Mutating a minibinder against ribosomal protein uL1c

A helical lysine, hydrogen-bonded to the backbone of the starting binder, is the most distinctive residue of this site on the large ribosomal subunit protein uL1c from Cyanidium caldarium. Prolines, methionines and glycines lie nearby, and the binder is a helical protein of 69 residues.

Target sequence: MVKIRSRRFKILQSQISVEKMCEPIEAINLLKSGPKAKFSETFEVHCCLDLNTKYSDQQLRASVVLPKGTGKRTKIAVITNEAEVNKIKNFGVDIVGSKDLVESIANGFLEFDQLLTTPDMMPVIAKVGKILGPRGLMPSPKSGSVTSDIYNAIQEFKKGKLEYRTDKSGIVHSIIGKIDFTAEDLLNNLIAIKKSIDQNRPNGAKGKYWKNMYLCTTMSPAIKIDFNKLQELEKNYGQN

Starting binder: SPYHLSPDEEEEGDGYIEMGIDFFLEPYRDLIRSAAQERRIRRALRRAIRGPEPVDLELLRRILFRILQ

Folding the sequences together gives this model.
């Protein structure tokens, strides 16, 4: 299959090829520059970690709330007990149900981006675990999608809570916003993800942990980030 | 995490069933008197969850208390 390169990609590629590393704000501004793509691009980060993911104590899966949001509307489904369904409908979620929603999922209904549930419903949801698991939709206490405090969880995921994990190569791929976010908002989100990855360092991780960090948008090449400058910015953010 | 699953367990869904049973039984742990009784309870709950019929909490509670008697 032939990969089609946009005019934006080609222009940015010529500007990037001479630089080895960029300061975070410089990289963000460079990626925001140039001709606009035909659609709103997503800003992405690729965090290369020194993890051998074959070992369970070196696997990373966690969540983070982006302080400036993701820029995407997340379609939230909630499964809870029958008594709470009507109360939660009034709270402004996209889809809410009980055992009826579980049966709809069993019959192929998967038109949501995030599934939240209360712990008492986990045995009922277990029936559809083999449907939800491969799609990454199965609720987990670790990400906060299984919680007694369902109202706070709804607000967190509407606000921009993201789950992230390493791929087989030890790279975390995540969004940090849309190209139309301000550079400051993108930087705040970037720092939040970096802090979250540090806080969730697996117990089995050895060596330096961080190898590299790259930023890109949907239609751009990747820019390597000067990690020392990012760490300096992180210290200033944490002190205030 | 006490709730991690291997890739084989996630694909088959059996690990999710055991996790769901763990969540369900937590409020009733003090009522379960022996490992043998728990094994009987778990077997019955697994059968109900794997079965073709719809599952709800009332069904699971009826199964539990039938065995606790």
């Amino acid at each position: 299959m032939v990969k089609i390169r946009s005019r934006r990609f080609k222009i940015l590629q010529s500007q990037i090829s001479v630089e080895k590393m960029c300061e975070p704000i410089e990289a963000i501004n460079l990626l925001k520059s140039g001709p606009k793509a035909k659609f709103s691009e997503t800003f992405e980060v690729h965090c290369c970690l020194d993890l051998n993911t074959k070992y369970s104590d070196q696997q990373l899966r966690a969540s983070v709330v982006l302080p400036k949001g993701t820029g995407k509307r997340t379609k939230i489904a909630v499964i809870t007990n029958e008594a709470e369904v009507n109360k939660i409908k009034n709270f402004g979620v996209d889809i809410v149900g009980s055992k009826d929603l579980v049966e709809s999922i069993a019959n192929g209904f998967l038109e949501f981006d995030q599934l939240l549930t209360t712990p008492d419903m986990m045995p009922v949801i277990a029936k559809v675990g083999k449907i939800l698991g491969p799609r990454g939709l199965m609720p987990s206490p670790k990400s906060g999608s299984v919680t007694s405090d369902i109202y706070n969880a709804i607000q967190e995921f509407k606000k921009g809570k993201l789950e992230y994990r390493t791929d087989k190569s030890g790279i975390v791929h995540s969004i940090i916003g849309k190209i139309d976010f301000t550079a400051e908002d993108l930087l705040n989100n970037l720092i939040a993800i970096k802090k979250s990855i540090d806080q969730n360092r697996p117990n089995g991780a050895k060596g330096k942990y961080w190898k590299n960090m790259y930023l890109c948008t949907t239609m751009s090449p990747a820019i390597k980030i000067d990690f020392n400058k990012l760490q300096e910015l992180e210290k200033n953010y944490g002190q205030n | 995490s006490p709730y991690h699953l291997s890739p084989d367990e996630e694909e088959e869904g059996d690990g999710y069933i055991e996790m769901g049973i763990d969540f369900f039984l937590e409020p009733y742990r003090d009522l379960i008197r022996s490992a043998a009784q728990e094994r009987r309870i778990r077997r019955a709950l697994r059968r109900a969850i794997r079965g073709p019929e719809p599952v709800d909490l009332e069904l699971l509670r009826r199964i539990l208390f039938r065995i606790l008697q």

All structures and binding effects here are model predictions, and experiments might show otherwise. Mutations are always in the binder. Each variant is compared with the parent sequence, the best design up to that point, which changes only when a variant improves on it.

1. E to V at position 12, Y to H at position 16 and F to Y at position 24 are together predicted to be damaging. In the parent, E12 grazes target K130, Y16 lies over target G129, G133 and M138, and F24 rests on target P123. The variant has no reliable placement. Making both aromatic contacts more polar may be responsible.

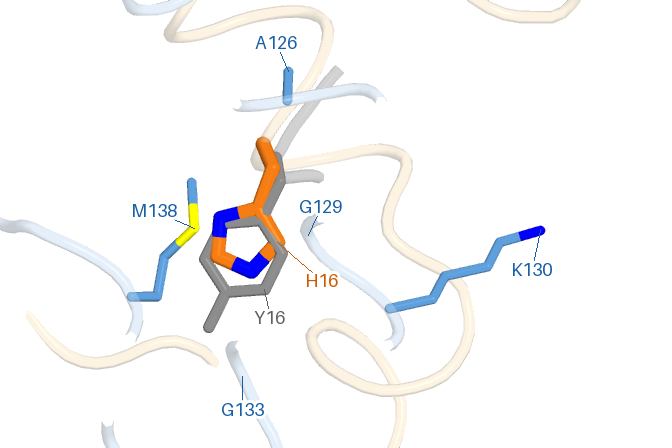
Y to H at position 16 near target G129, G133 and M138, with the old side chain gray, the new one orange and target residues blue. Only one of the repeated predictions is pictured each time, with dashes for its possible hydrogen bonds; the text goes by what most predictions agree on, which may be fewer bonds.

2. Combining I to A at position 49 with D to H at position 56 is predicted to be damaging. I49 packs against target A126 and K127, while D56 forms a salt bridge with target K99. No dependable pose emerges, but alanine offers less nonpolar surface and histidine lacks the negative charge, so either could matter.

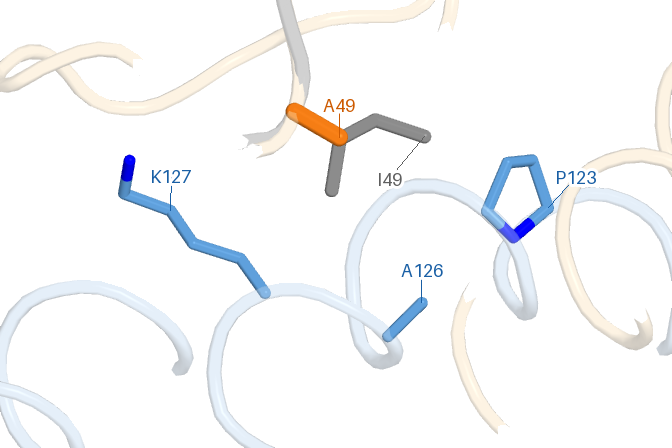
I to A at position 49, overlaid on the parent's pose, beside target P123, A126 and K127.

3. D to S at position 22 with L to Q at position 31 is predicted to be advantageous. Neither of these first-helix positions touches the target consistently before or after, so the contacts do not explain the gain. Both mutations enter the parent sequence.

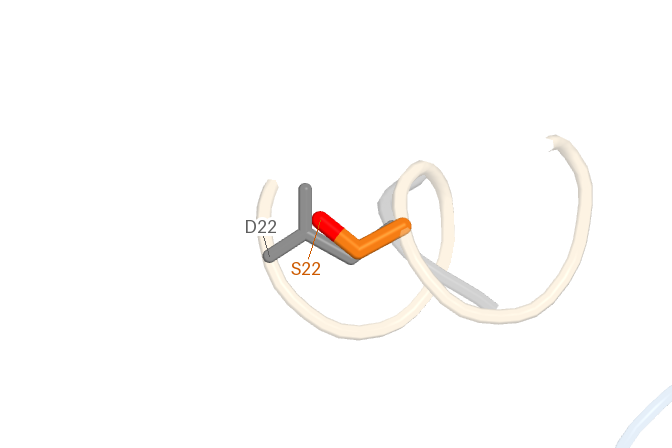
D to S at position 22, with no target residue near enough to draw.

4. G to W at position 13, E to D at position 18 and R to Q at position 29 are jointly predicted to be strongly advantageous. G13 only brushes target K130, whereas W13 packs against target G129 and K130 and hydrogen-bonds to the backbone of target A126. The pose shifts, and binder L5 also reaches target K130. Positions 18 and 29 make no lasting contact in either design. Tryptophan, with its broad ring and hydrogen-bond donor, is the likeliest cause, although it is not tested alone. All three mutations are carried forward.

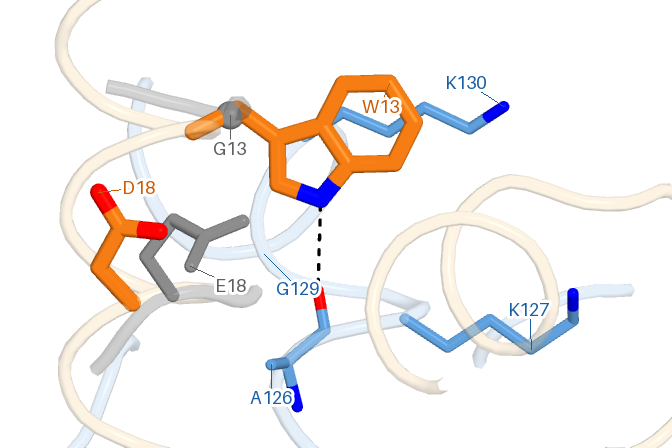
G to W at position 13 and E to D at position 18, with target A126, G129 and K130.

5. The variant with E to L at position 12, Y to H at position 16 and E to D at position 53 is predicted to be severely damaging. In the current parent, E12 forms a salt bridge with target R165, which leucine exchanges for packing on target G133. H16 keeps target G129 and M138 but loses G133, and D53 preserves the backbone hydrogen bond to target K127. The lost charge pair and smaller ring are plausible causes.

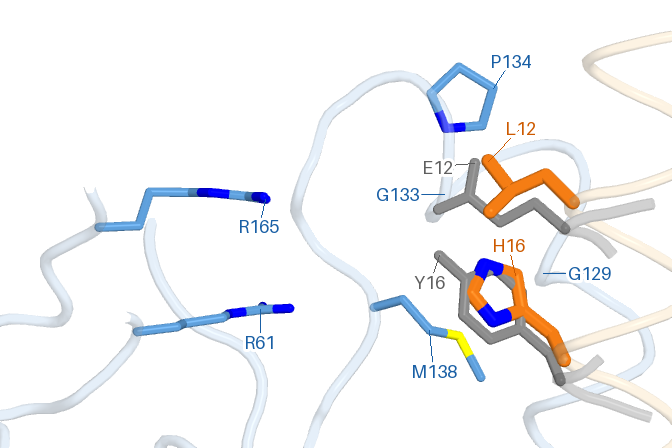
Y to H at position 16 and E to L at position 12, with target G133, M138 and R165.

6. Pairing E to K at position 9 with V to Q at position 55 is predicted to be highly damaging. K9 retains little of the glutamate's packing on target P134. Q55 adds target V124 to the valine's contact with K127, but binder L57 loses target M121. A positive charge at position 9 may suit this lysine-rich surface poorly.

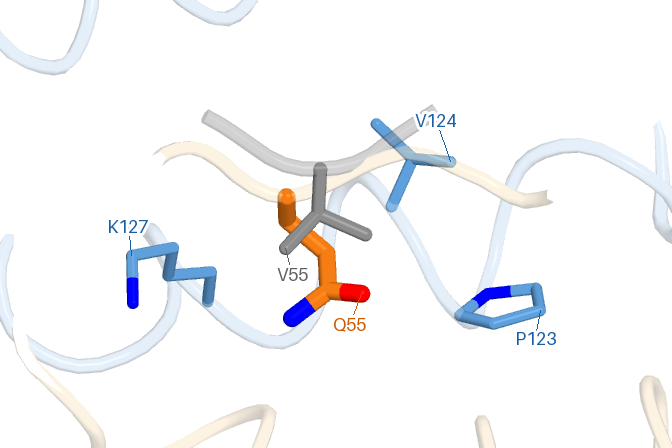
V to Q at position 55, beside target V124 and K127.

7. L to T at position 5, F to E at position 23 and G to K at position 51 are predicted to be strongly damaging in combination. F23 spans target P119, M122, P141 and V146, whereas glutamate reaches only the first two and brings charge to a nonpolar patch. T5 largely leaves target K130, while K51 keeps the backbone hydrogen bond to target K127. Binder I49 and L57 also lose target A126 and V124, respectively, suggesting a wider loosening.

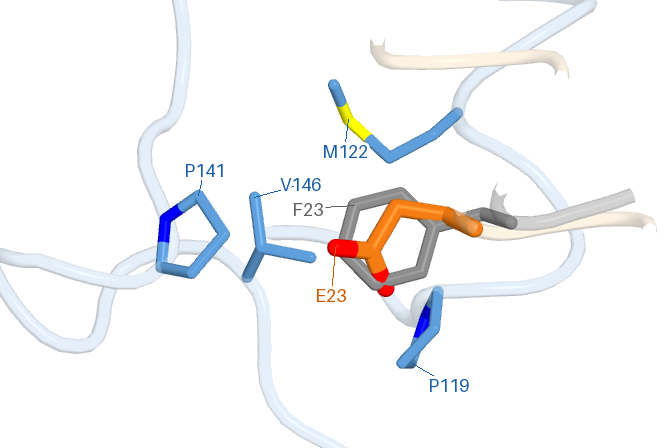
F to E at position 23, among target P119, M122, P141 and V146.

8. Together, D to Q at position 8, W to Q at position 13 and F to V at position 23 are predicted to be severely damaging. The D8 salt bridge with target K168 disappears. Q13 hydrogen-bonds to the target backbone at A126, K127 and K130 but lacks the tryptophan's packing, and V23 falls short of target P141 and V146. Binder F24 and R61 gain contacts with target D120, while binder M19, I49 and L57 lose some packing. New polar contacts apparently fail to compensate.

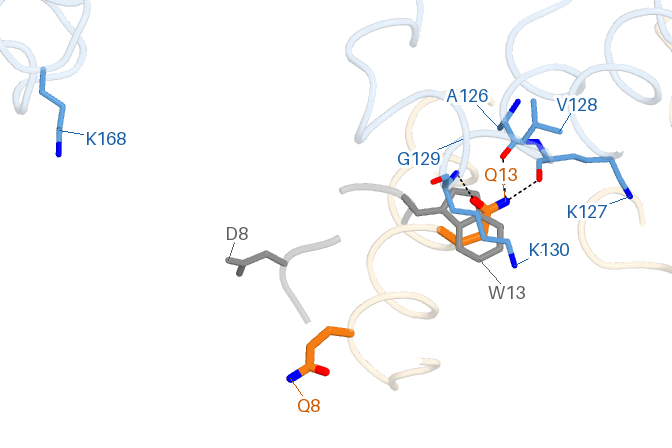
W to Q at position 13 and D to Q at position 8, with target A126, K130 and K168.

9. E to P at position 12, G to K at position 20 and L to I at position 57 make a set predicted to be highly damaging. The variant cannot be placed with confidence. Proline cannot pair with target R165 and may distort the first helix, and lysine may be crowded where G20 skims target M122 and P123. Isoleucine reshapes the side chain that meets target D120, M121 and V124.

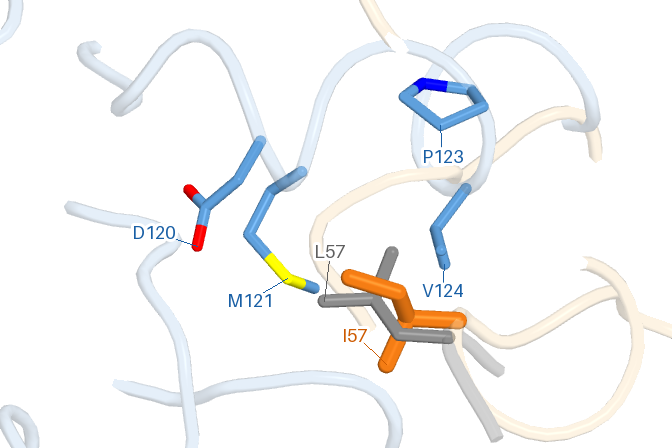
L to I at position 57, superimposed on the parent's pose, near target D120, M121 and V124.

10. G to F at position 20 alongside F to H at position 23 is predicted to be strongly damaging. No reliable pose is found. Phenylalanine may not fit where glycine approaches target M122 and P123, and histidine is a smaller, more polar cover for the patch under F23.

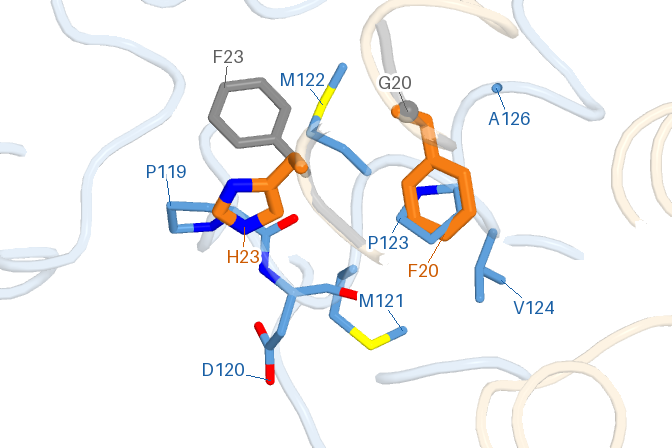
F to H at position 23 and G to F at position 20, overlaid on the parent's pose, with target P119, M122 and P123.

11. Changing D to F at position 8 and E to M at position 9 is predicted to be damaging. M9 still packs against target P134, but F8 makes no stable contact in place of the salt bridge with target K168. Removing two acidic side chains probably weakens attraction to the basic surface.

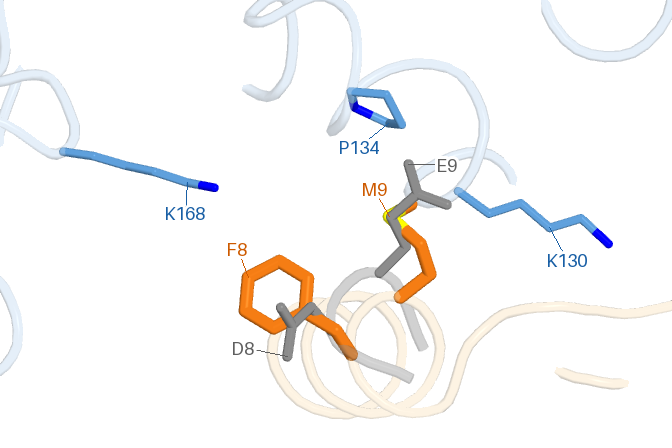
E to M at position 9 and D to F at position 8, with target P134 and K168.

12. G to D at position 51 with L to Q at position 57 is predicted to be damaging. The backbone hydrogen bond from position 51 to target K127 survives. Q57 stays against target D120 and hydrogen-bonds to its backbone, but gives up the leucine's packing on target M121 and V124, which seems a poor exchange.

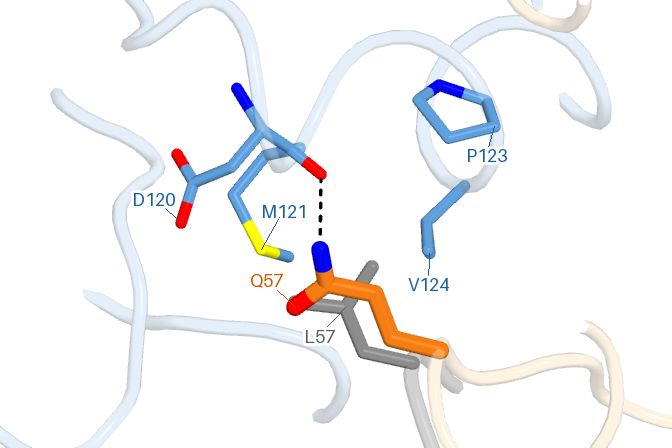
L to Q at position 57, near target D120, M121 and V124.

13. The combination of E to S at position 12, F to R at position 24 and L to F at position 57 is predicted to be severely damaging. Its placement is uncertain. Serine cannot form the salt bridge with target R165, arginine replaces the ring on target P123 with a charge, and phenylalanine may be too bulky for the leucine's site.

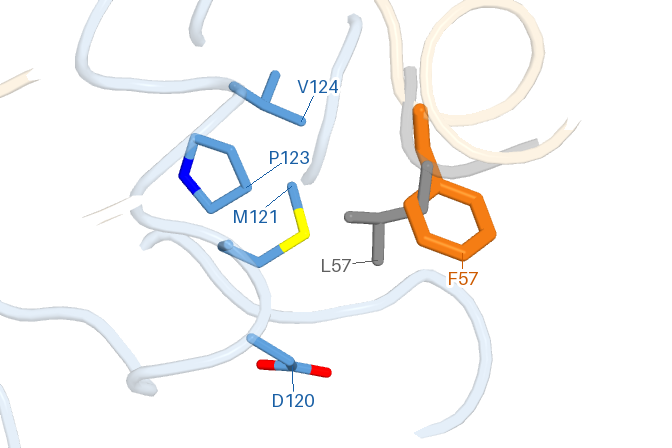
L to F at position 57, laid over the parent's pose, with target D120, M121 and V124.

14. Y to W at position 16 and F to D at position 23 are, as a pair, predicted to be highly damaging. W16 keeps the tyrosine's contacts with target G129, G133 and M138, and binder I17 gains target A126. D23, however, only grazes target P119 and M122 and misses P141 and V146, making it the likelier cause.

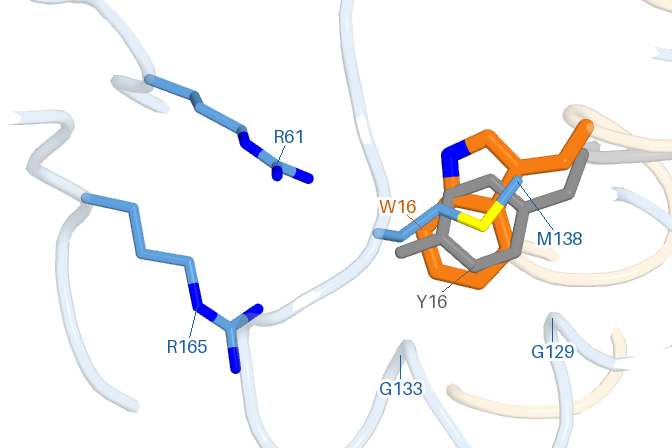
Y to W at position 16, over target G129, G133 and M138.

15. P to A at position 52 together with L to M at position 57 is predicted to be damaging. Position 52 remains in marginal contact with target K127. M57 keeps target V124 but trades D120 and M121 for P123. Shape may therefore matter here as well as hydrophobicity, though losing proline could also loosen the loop.

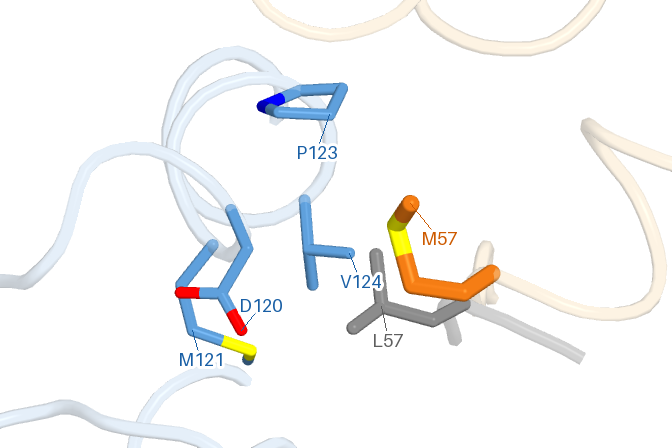
L to M at position 57, among target D120, M121, P123 and V124.

16. Mutating Y to E at position 16 and G to E at position 51 is predicted to be strongly damaging. E51 preserves the backbone hydrogen bond to target K127. E16 keeps only target M138, losing G129 and G133, and binder L57 loses target M121. Glycines leave the target helix exposed, and a flat ring probably covers it better than glutamate can.

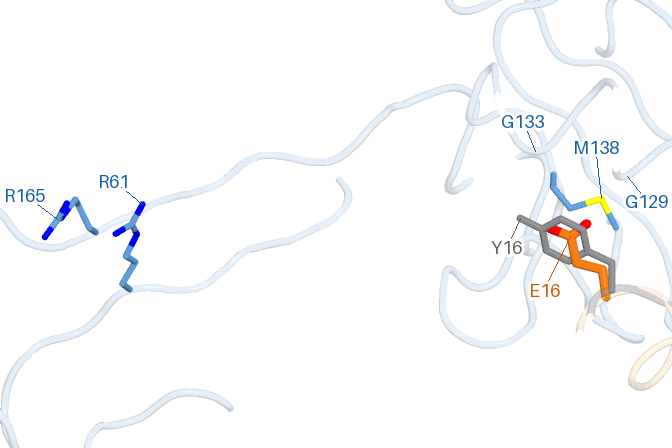
Y to E at position 16, with target G129, G133 and M138.

17. L to E at position 5, W to S at position 13 and E to Q at position 53 are collectively predicted to be severely damaging. No trustworthy pose results. L5 and W13 both pack against target K130 in the parent, and their polar replacements probably weaken that cover. Q53 could in principle keep the backbone hydrogen bond to target K127.

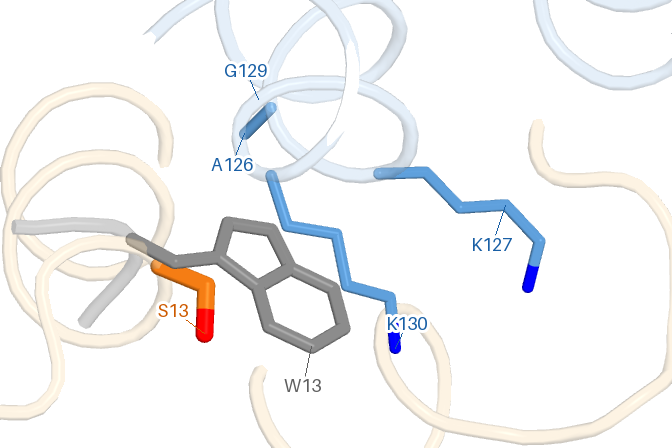
W to S at position 13, near target A126, G129 and K130.

18. Introducing I to E at position 21, I to L at position 49 and L to F at position 57 is predicted to be highly damaging. The binder has no well-defined placement. In the parent, I21 brushes target P123, I49 packs against target P123, A126 and K127, and L57 adjoins them on target V124. Added charge or altered shape could each disturb this cluster.

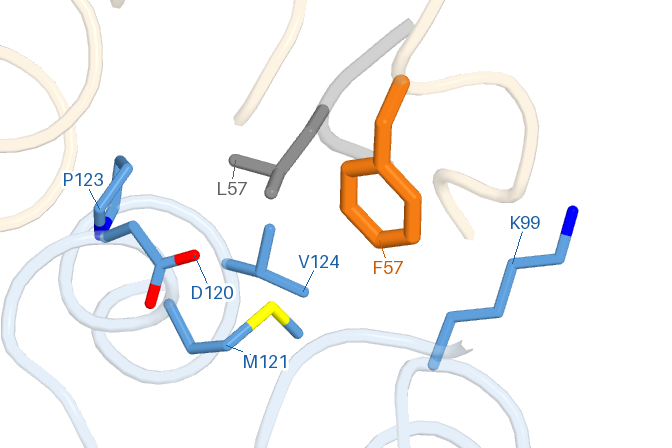
L to F at position 57, superimposed on the parent's pose, with target M121, P123 and V124.

The best design overall is variant 4, which carries W13, D18, S22, Q29 and Q31. It is predicted to be strongly advantageous relative to the start, and its interface is modelled with confidence.

Final binder: SPYHLSPDEEEEWDGYIDMGISFFLEPYQDQIRSAAQERRIRRALRRAIRGPEPVDLELLRRILFRILQ

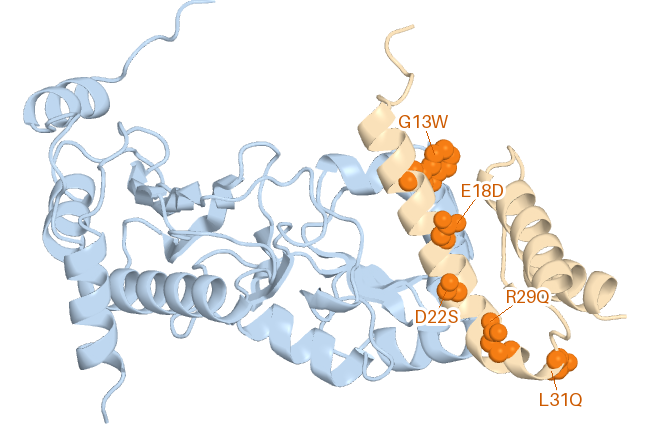
The final complex, with the target pale blue, the binder pale orange and side chains that differ from the start as orange spheres.

The predictions favor aromatic side chains along the binder's first helix: W13 against target A126, G129 and K130, Y16 over the target's helical glycines, F23 across target P119, M122, P141 and V146, and F24 on target P123. They also favor aliphatic I49 and L57 against the target stretch from D120 to K127, and a loop whose backbone hydrogen-bonds to K127. At the edges, acidic D8, E12 and D56 pair with target K168, R165 and K99, respectively. Since every variant combines mutations, individual preferences remain inferences. On that basis, the changes to avoid are smaller or polar replacements for the aromatics, bulk at position 20, reshaping of L57 and loss of the acidic partners.